The target is a LysR family transcriptional regulator from Pseudomonadota, possibly a single domain of it.

Target sequence: MKPGESATETVLVDRERTIGFMGEAGRVYSTPSMVSDVEYACLRLIQKHLPEGQSSVGGHVAVDHLAPTPLGARVRISVTVTAVDGRRVTLDARVHDAIELVGSGTHVRHVVDIARQIRRIEDKSRRLAEGDV

Starting nanobody, with both chains numbered sequentially: QVQLQESGGGLVQPGGSLRLSCAASGSSLSKYDMGWYRQDPGKGRELVALITLGGGTDYAGSVKGRFTISRDNAKNTVYLEMSSLKPEDTAVYYCNADKDRSYFSSDEFWGQGTQVTVSS

The two are predicted to dock like this:
């Protein structure tokens, strides 16, 4: 995997991806849903370049939400690898609806061996259970 | 801080066996999760076998039942016993020591690698 690898995904702004604080007529694509959709687009792009038993975990995300997209519209999420430094992968994201750019940002993921990450998580779960809350 | 040196690679016929050794210096192996990785040309390194601080082991599906990782604290050495070797096991094998600093950050150390070739 190297800088320049890219992908584009289309997402329907369904009700679960909206936020309703302005009433039903004001339901728009929520910032958290945009972040989630960007993350998954980056995950899938990186996954195409990984051997079996590897995946990636998110470490940083910064997204500017530039314009509203109403419930029922579609958005296109374009992600590009901009840097690779060992296990660390940096990506750029652009999100468009049919009219305009509605989001842009940067995401950082770390390539991991799934087995190692599972062992780390299990160890932490054990330590949390022993430490009590 | 830890230096790793692999040995035991070589040419072997299909169905044969090899034992790889990874000798550590500069620090005790008991401080690290230890792993064996392998790499085909032009690809990333694949985790083949893992032995954790707690002694738990895990293996890639392609080698499960054929490879065994172990450690010997007295010799500060990790082993990979490879049996029923296949041409697909041909690769450079790397020893890895890893100590977590955080979820994304760790002290990770590699040996120089040892070639394993499985062919007639």
């Amino acid at each position: 995997m190297k800088p320049g690898e890219s992908a584009t995904e289309t997402v329907l702004v369904d009700r679960e991806r909206t936020i309703g604080f302005m009433g039903e007529a004001g339901r728009v694509y929520s910032t958290p849903s945009m972040v989630s959709d960007v993350e998954y687009a980056c995950l899938r792009l990186i996954q195409k370049h990984l051997p079996e038993g590897q995946s990636s975990v998110g470490g940083h995300v910064a997204v500017d939400h530039l314009a509203p997209t109403p419930l029922g519209a579609r958005v296109r999420i374009s992600v590009t690898v901009t840097a690779v430094d060992g296990r660390r992968v940096t990506l750029d994201a652009r999100v468009h609806d049919a009219i305009e750019l509605v989001g842009s940002g940067t995401h950082v993921r770390h390539v991991v061996d799934i087995a190692r990450q599972i062992r780390r998580i299990e160890d932490k779960s054990r330590r949390l259970a022993e430490g009590d809350v | 801080q830890v230096q790793l040196q692999e040995s035991g690679g070589g040419l072997v016929q299909p169905g044969g066996s090899l034992r790889l050794s990874c000798a550590a210096s500069g620090s005790s192996l008991s401080k690290y999760d230890m792993g064996w990785y392998r790499q085909d040309p032009g690809k990333g390194r694949e985790l083949v076998a893992l032995i954790t601080l707690g002694g738990g082991t895990d293996y890639a599906g392609s080698v499960k039942g054929r490879f065994t990782i172990s450690r010997d604290n007295a010799k500060n050495t990790v082993y990979l016993e490879m049996s029923s070797l296949k041409p697909e096991d041909t690769a450079v094998y790397y020893c890895n020591a890893d100590k977590d600093r955080s979820y994304f950050s760790s002290d990770e150390f590699w040996g120089q690698g040892t070639q394993v070739t499985v062919s007639s």

All structures and binding outcomes here are computed predictions, with no measured affinities behind them.

## Candidate 1: position 52

Changing threonine 52 to phenylalanine in the binder's CDR2 decreases predicted affinity. Thr52 packs against the target's helical Arg119, whereas the variant cannot be placed with confidence, perhaps because the ring is too bulky. The starting sequence remains the working design.

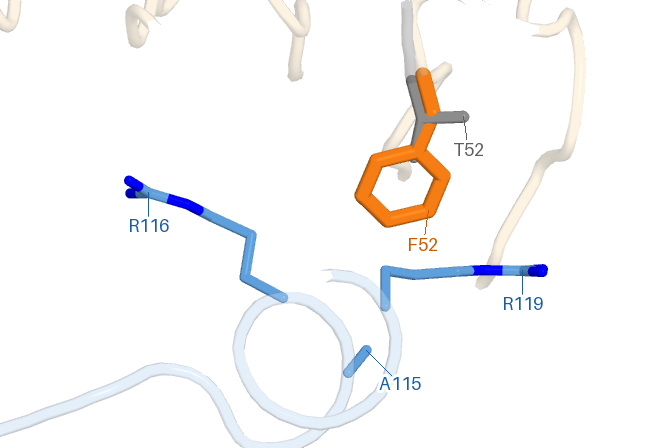
Threonine 52 to phenylalanine, overlaid on the earlier pose, with the old side chain gray, the new one orange and target Ala115, Arg116 and Arg119 blue. In every panel, a dashed line is a polar contact in that particular model; some don't hold up in repeat predictions, and the text doesn't count them.

## Candidate 2: positions 56, 100 and 103

Together, glycine 56 to serine, aspartate 100 to isoleucine and tyrosine 103 to aspartate are predicted to be deleterious. Gly56 in CDR2 only grazes the target, but in CDR3, Asp100 forms salt bridges with target Arg116 and Arg120, and Tyr103 rests on target Val57. No reliable pose emerges, and no single substitution can be blamed. All are discarded.

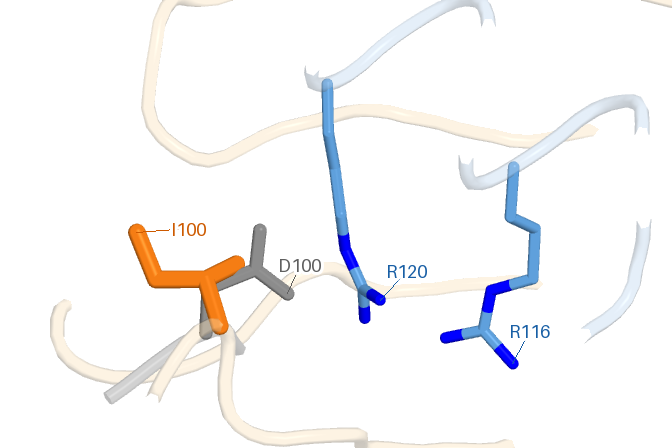
Aspartate 100 to isoleucine, with target Arg116 and Arg120.

## Candidate 3: position 100

Aspartate 100 to glutamine is predicted to be neutral. Glutamine gives up the salt bridges but still packs on target Arg120, while binder Asn96 gains a hydrogen bond to target Arg116. A negative charge here therefore seems dispensable. The working design is unchanged.

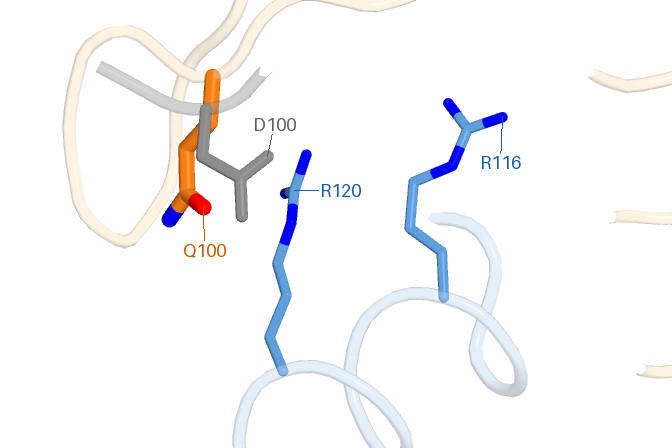
Aspartate 100 to glutamine, with target Arg116 and Arg120.

## Candidate 4: position 103

Predicted affinity decreases with tyrosine 103 to glycine. The ring that covers target Val57 disappears, and the model finds no dependable pose. Lost hydrophobic packing and a more flexible loop could both contribute. Tyr103 stays.

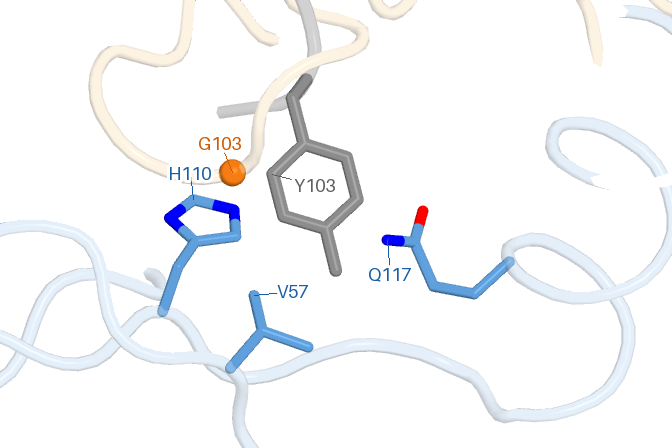
Tyrosine 103 to glycine, with target Val57, His110 and Gln117.

## Candidate 5: position 96

Asparagine 96 to methionine, at the base of CDR3, increases predicted affinity. Asparagine hardly reaches target Arg116, while the longer methionine packs against it. Arginine has a hydrocarbon stem beneath its charged tip, which plausibly suits this flexible, nonpolar partner. The gain comes even though binder Asp100 loosens from target Arg120 and binder Tyr37 loses its hydrogen bond to target Arg87. This becomes the working design.

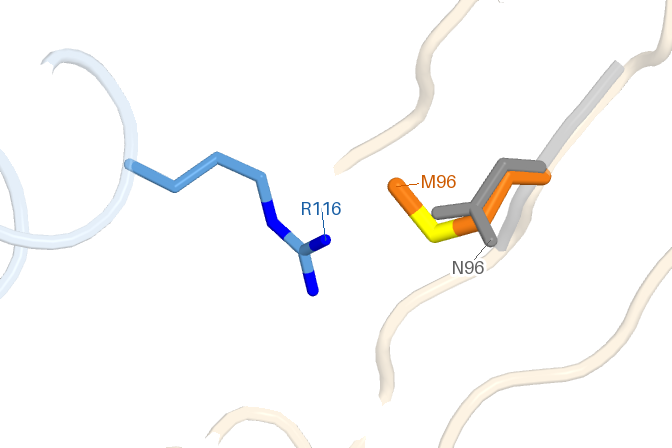
Asparagine 96 to methionine, with target Arg116.

## Candidate 6: position 100

Aspartate 100 to tyrosine is predicted to be deleterious. The ring packs on target Arg120, which aspartate now only brushes. However, binder Arg45 loses its backbone hydrogen bond to target Gln54, and binder Asp58 its salt bridge to target Arg119. These losses may outweigh the local gain, and the substitution is dropped.

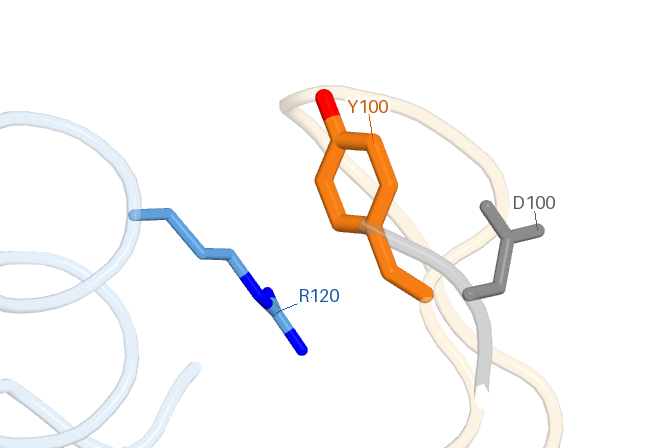
Aspartate 100 to tyrosine, with target Arg120.

## Candidate 7: position 104

With phenylalanine 104 to valine in CDR3, predicted affinity decreases. Phenylalanine spans target Val57, Gly59 and His110, but valine keeps only His110, and binder Asp58 again loses its salt bridge. Leaving Val57 uncovered may be part of the cost. Phe104 is retained.

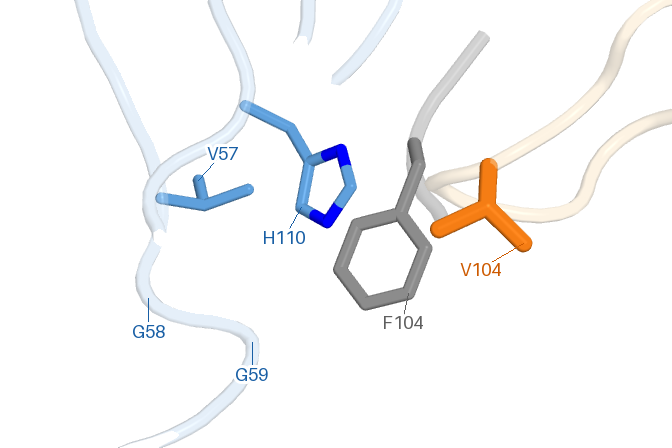
Phenylalanine 104 to valine, with target Val57, Gly58, Gly59 and His110.

## Candidate 8: position 50

Shortening leucine 50 to valine in CDR2 decreases predicted affinity. Both side chains pack on target Arg116, and binder Asp58 gains packing on target Arg119. Yet backbone hydrogen bonds vanish between binder Arg45 and target Gln54, and between binder Thr57 and target Arg119. The shorter residue may shift how the nanobody sits, so Leu50 stays.

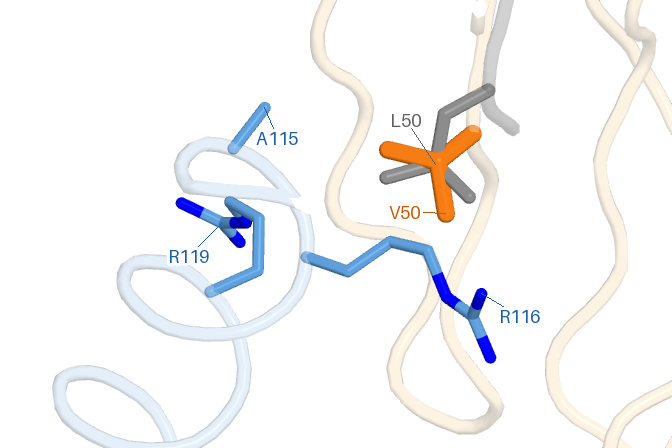
Leucine 50 to valine, with target Ala115, Arg116 and Arg119.

## Candidate 9: position 100

Aspartate 100 to tryptophan is predicted to be beneficial. Where aspartate just skims target Arg120, the broad indole lies across Arg119, Arg120 and Asp123 on the target helix. Arg119 trades its bonds with binder Thr57 and Asp58 for a salt bridge with binder Asp33, and binder Tyr103 now packs on and hydrogen-bonds to Asp123. Aromatic rings stack well on arginine, but the tyrosine result suggests that tryptophan's extra reach matters. Trp100 joins Met96 in the working design.

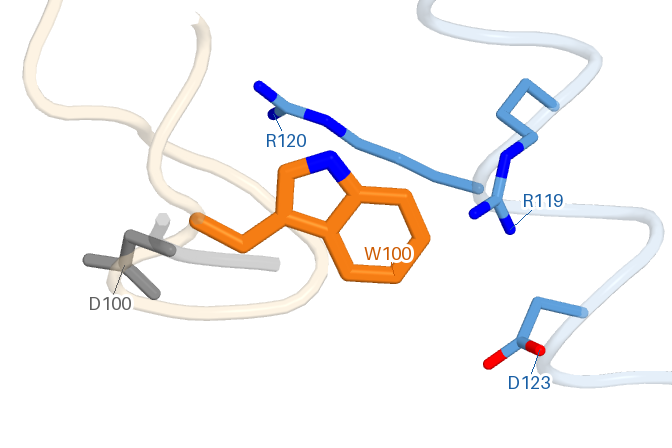
Aspartate 100 to tryptophan, with target Arg119, Arg120 and Asp123.

## Candidate 10: positions 52, 103 and 104

Combining threonine 52 to serine, tyrosine 103 to phenylalanine and phenylalanine 104 to leucine decreases predicted affinity sharply. Serine scarcely touches target Arg119, which switches back from binder Asp33 to Thr57 and Asp58. Phe103 lacks the hydroxyl that bonds to target Asp123 and Arg127, and also loses packing along that helix. Leu104 still covers target Val57 and His110. The individual effects cannot be separated, and none of the substitutions is kept.

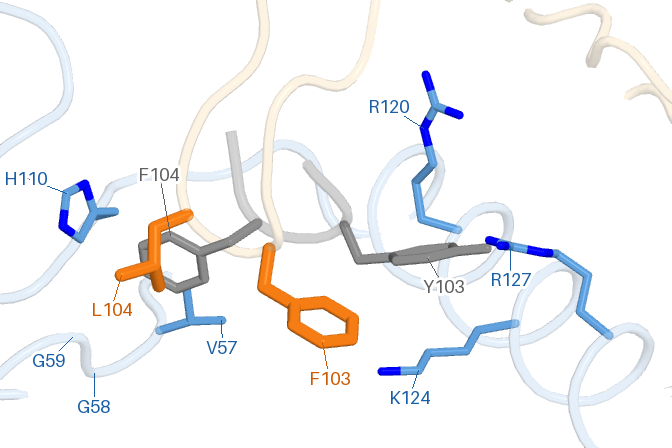
Tyrosine 103 to phenylalanine and phenylalanine 104 to leucine, with target Val57, Gly58, Gly59, His110, Arg120, Lys124 and Arg127.

## Candidate 11: position 101

Arginine 101 to lysine in CDR3 leaves predicted affinity essentially unchanged. Neither residue makes a lasting contact with the target, and the charge is preserved. The working design keeps Arg101.

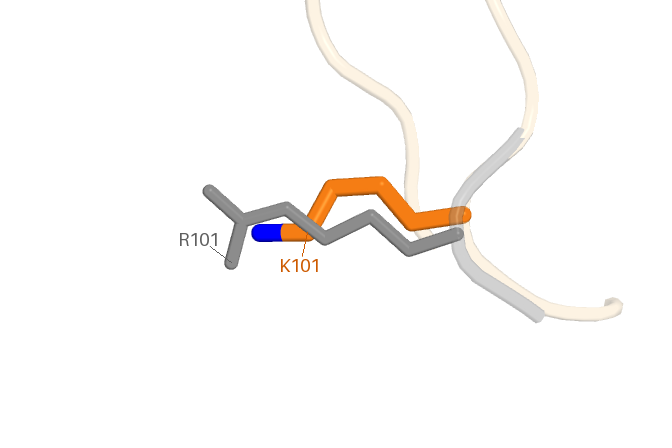
Arginine 101 to lysine, with no target residue near enough to draw.

## Candidate 12: position 52

Threonine 52 to alanine is predicted to be strongly deleterious. Alanine still packs on target Arg119, but that arginine loses its salt bridge with binder Asp33 and its packing with Trp100. The binder's Arg45 also lets go of target Gln54, and new contacts from binder Thr57 and Tyr103 apparently do not compensate. Threonine may help hold Arg119 where its other partners can reach it, and it is retained.

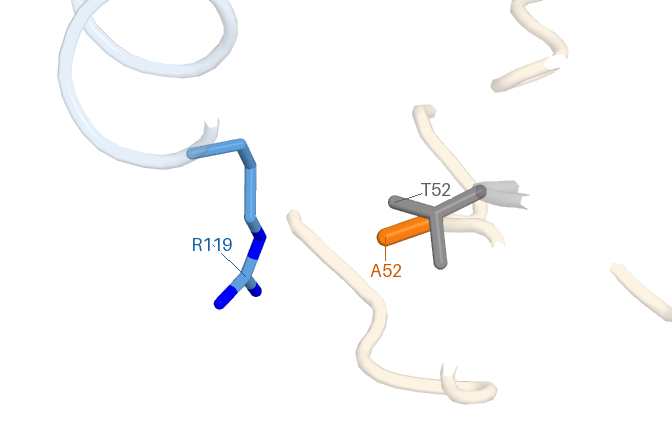
Threonine 52 to alanine, with target Arg119.

## Candidate 13: positions 56, 103 and 104

Predicted affinity increases when glycine 56 to asparagine, tyrosine 103 to tryptophan and phenylalanine 104 to proline are made together. Position 56 has no steady contact before or after. Trp103 gives up tyrosine's bonds to target Asp123 and Arg127, instead packing between target Val57 and Arg120 and hydrogen-bonding to Gln117. Pro104 keeps the packing on target Val57 and His110, while its backbone bond moves from Arg120 to Gln117.

The backbones of binder Arg101 and Ser105 now bond to target Arg120. Proline may stiffen a loop shape that fits well, although no substitution can be credited alone. All three enter the working design.

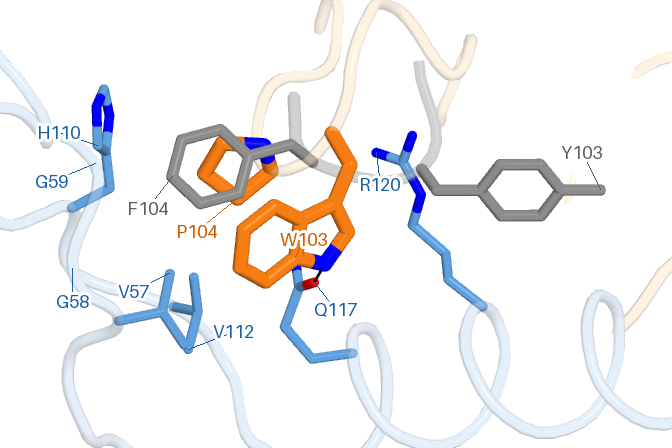
Tyrosine 103 to tryptophan and phenylalanine 104 to proline, with target Val57, Gly58, Gly59, His110, Val112, Gln117 and Arg120.

## Candidate 14: position 52

Threonine 52 to isoleucine brings a large decrease in predicted affinity. Packing on target Arg119 persists, but CDR3 rearranges. Despite new salt bridges from binder Asp98 and Arg101, Trp103 loses its hold on target Gln117 and Arg120, and Arg101 loses its backbone bond. The local contact does not explain this, though with smaller and larger replacements both faring poorly, threonine's size and hydroxyl may matter together. Thr52 stays.

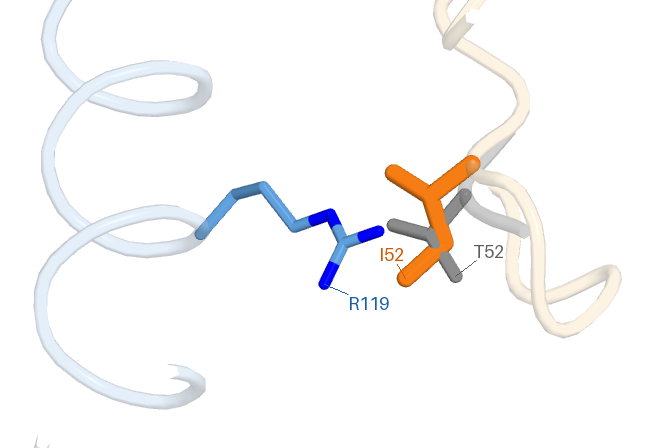
Threonine 52 to isoleucine, with target Arg119.

## Candidate 15: positions 53, 106 and 108

The set of leucine 53 to arginine, serine 106 to asparagine and glutamate 108 to arginine is predicted to be highly deleterious. Leu53 in CDR2 and Ser106 in CDR3 make only glancing contacts, whereas CDR3's Glu108 forms salt bridges with target Arg87 and Arg116. The variant has no trustworthy pose. Adding positive charge against an arginine-rich surface is a likely cause, though no substitution is isolated. The set is rejected.

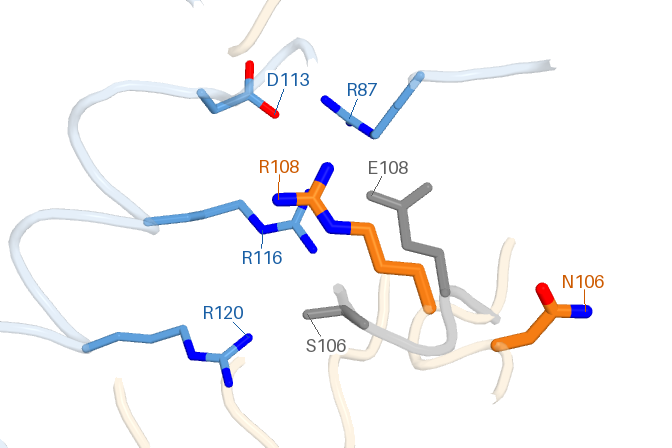
Glutamate 108 to arginine and serine 106 to asparagine, overlaid on the earlier pose, with target Arg87, Asp113, Arg116 and Arg120.

## Candidate 16: position 102

Serine 102 to lysine in CDR3 is predicted to be neutral. Either residue only grazes target Arg120, and binder Asp33's lost packing on target Arg119 has little apparent effect. Ser102 remains.

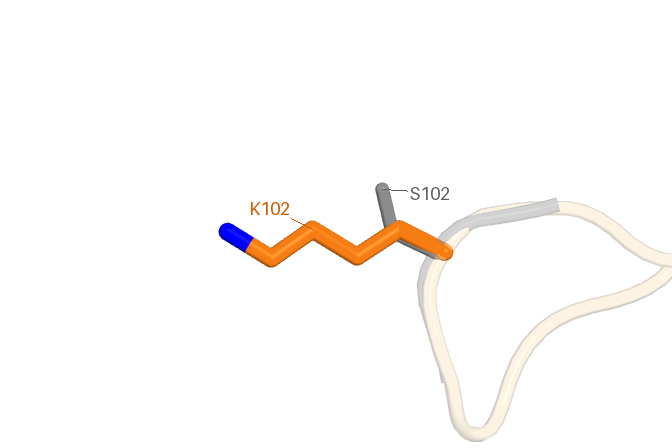
Serine 102 to lysine, with no target residue close enough to show.

## What the predictions favor

The best design is candidate 13, which carries Asn56, Met96, Trp100, Trp103 and Pro104. Its interface is modelled with confidence, and its predicted affinity is far above that of the starting nanobody.

Final sequence: QVQLQESGGGLVQPGGSLRLSCAASGSSLSKYDMGWYRQDPGKGRELVALITLGGNTDYAGSVKGRFTISRDNAKNTVYLEMSSLKPEDTAVYYCMADKWRSWPSSDEFWGQGTQVTVSS

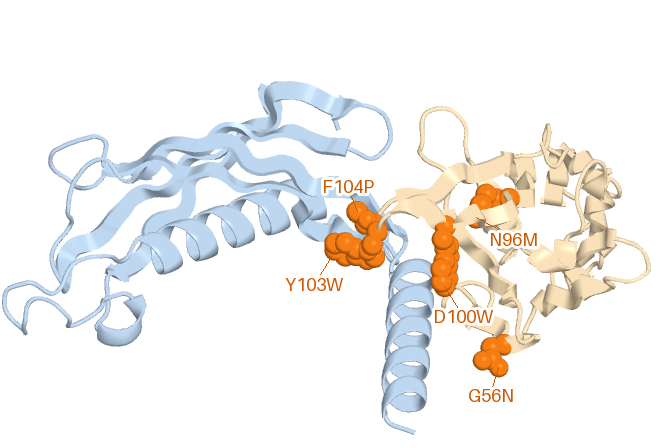
The final complex, with the target pale blue, the binder pale orange and side chains that differ from the start as orange spheres.

The predictions favor a binder that covers the target's helical Arg116, Arg119 and Arg120 with nonpolar and aromatic surface, supported by acidic partners. Target Arg116 takes packing from Leu50 and Met96 and salt bridges from Asp98 and Glu108, the latter also reaching target Arg87. Target Arg119 is best served by threonine at 52, alongside Asp33 and a tryptophan at 100 broad enough to extend to Arg120 and Asp123.

On the target's neighboring strands, Val57 and His110 favor hydrophobic cover, supplied by Trp103 and Pro104 as a pair that also bonds to Gln117. The binder's framework contributes too, with Tyr37 and Leu47 against target Asp113 and Arg116, and Arg45 bonded to target Gln54.

The predictions argue against replacing Thr52, shortening Leu50, or using tyrosine at 100, glycine at 103 or valine at 104. Lysine is tolerated at the peripheral positions 101 and 102, but positive charge aimed directly at the target's arginines is probably best avoided.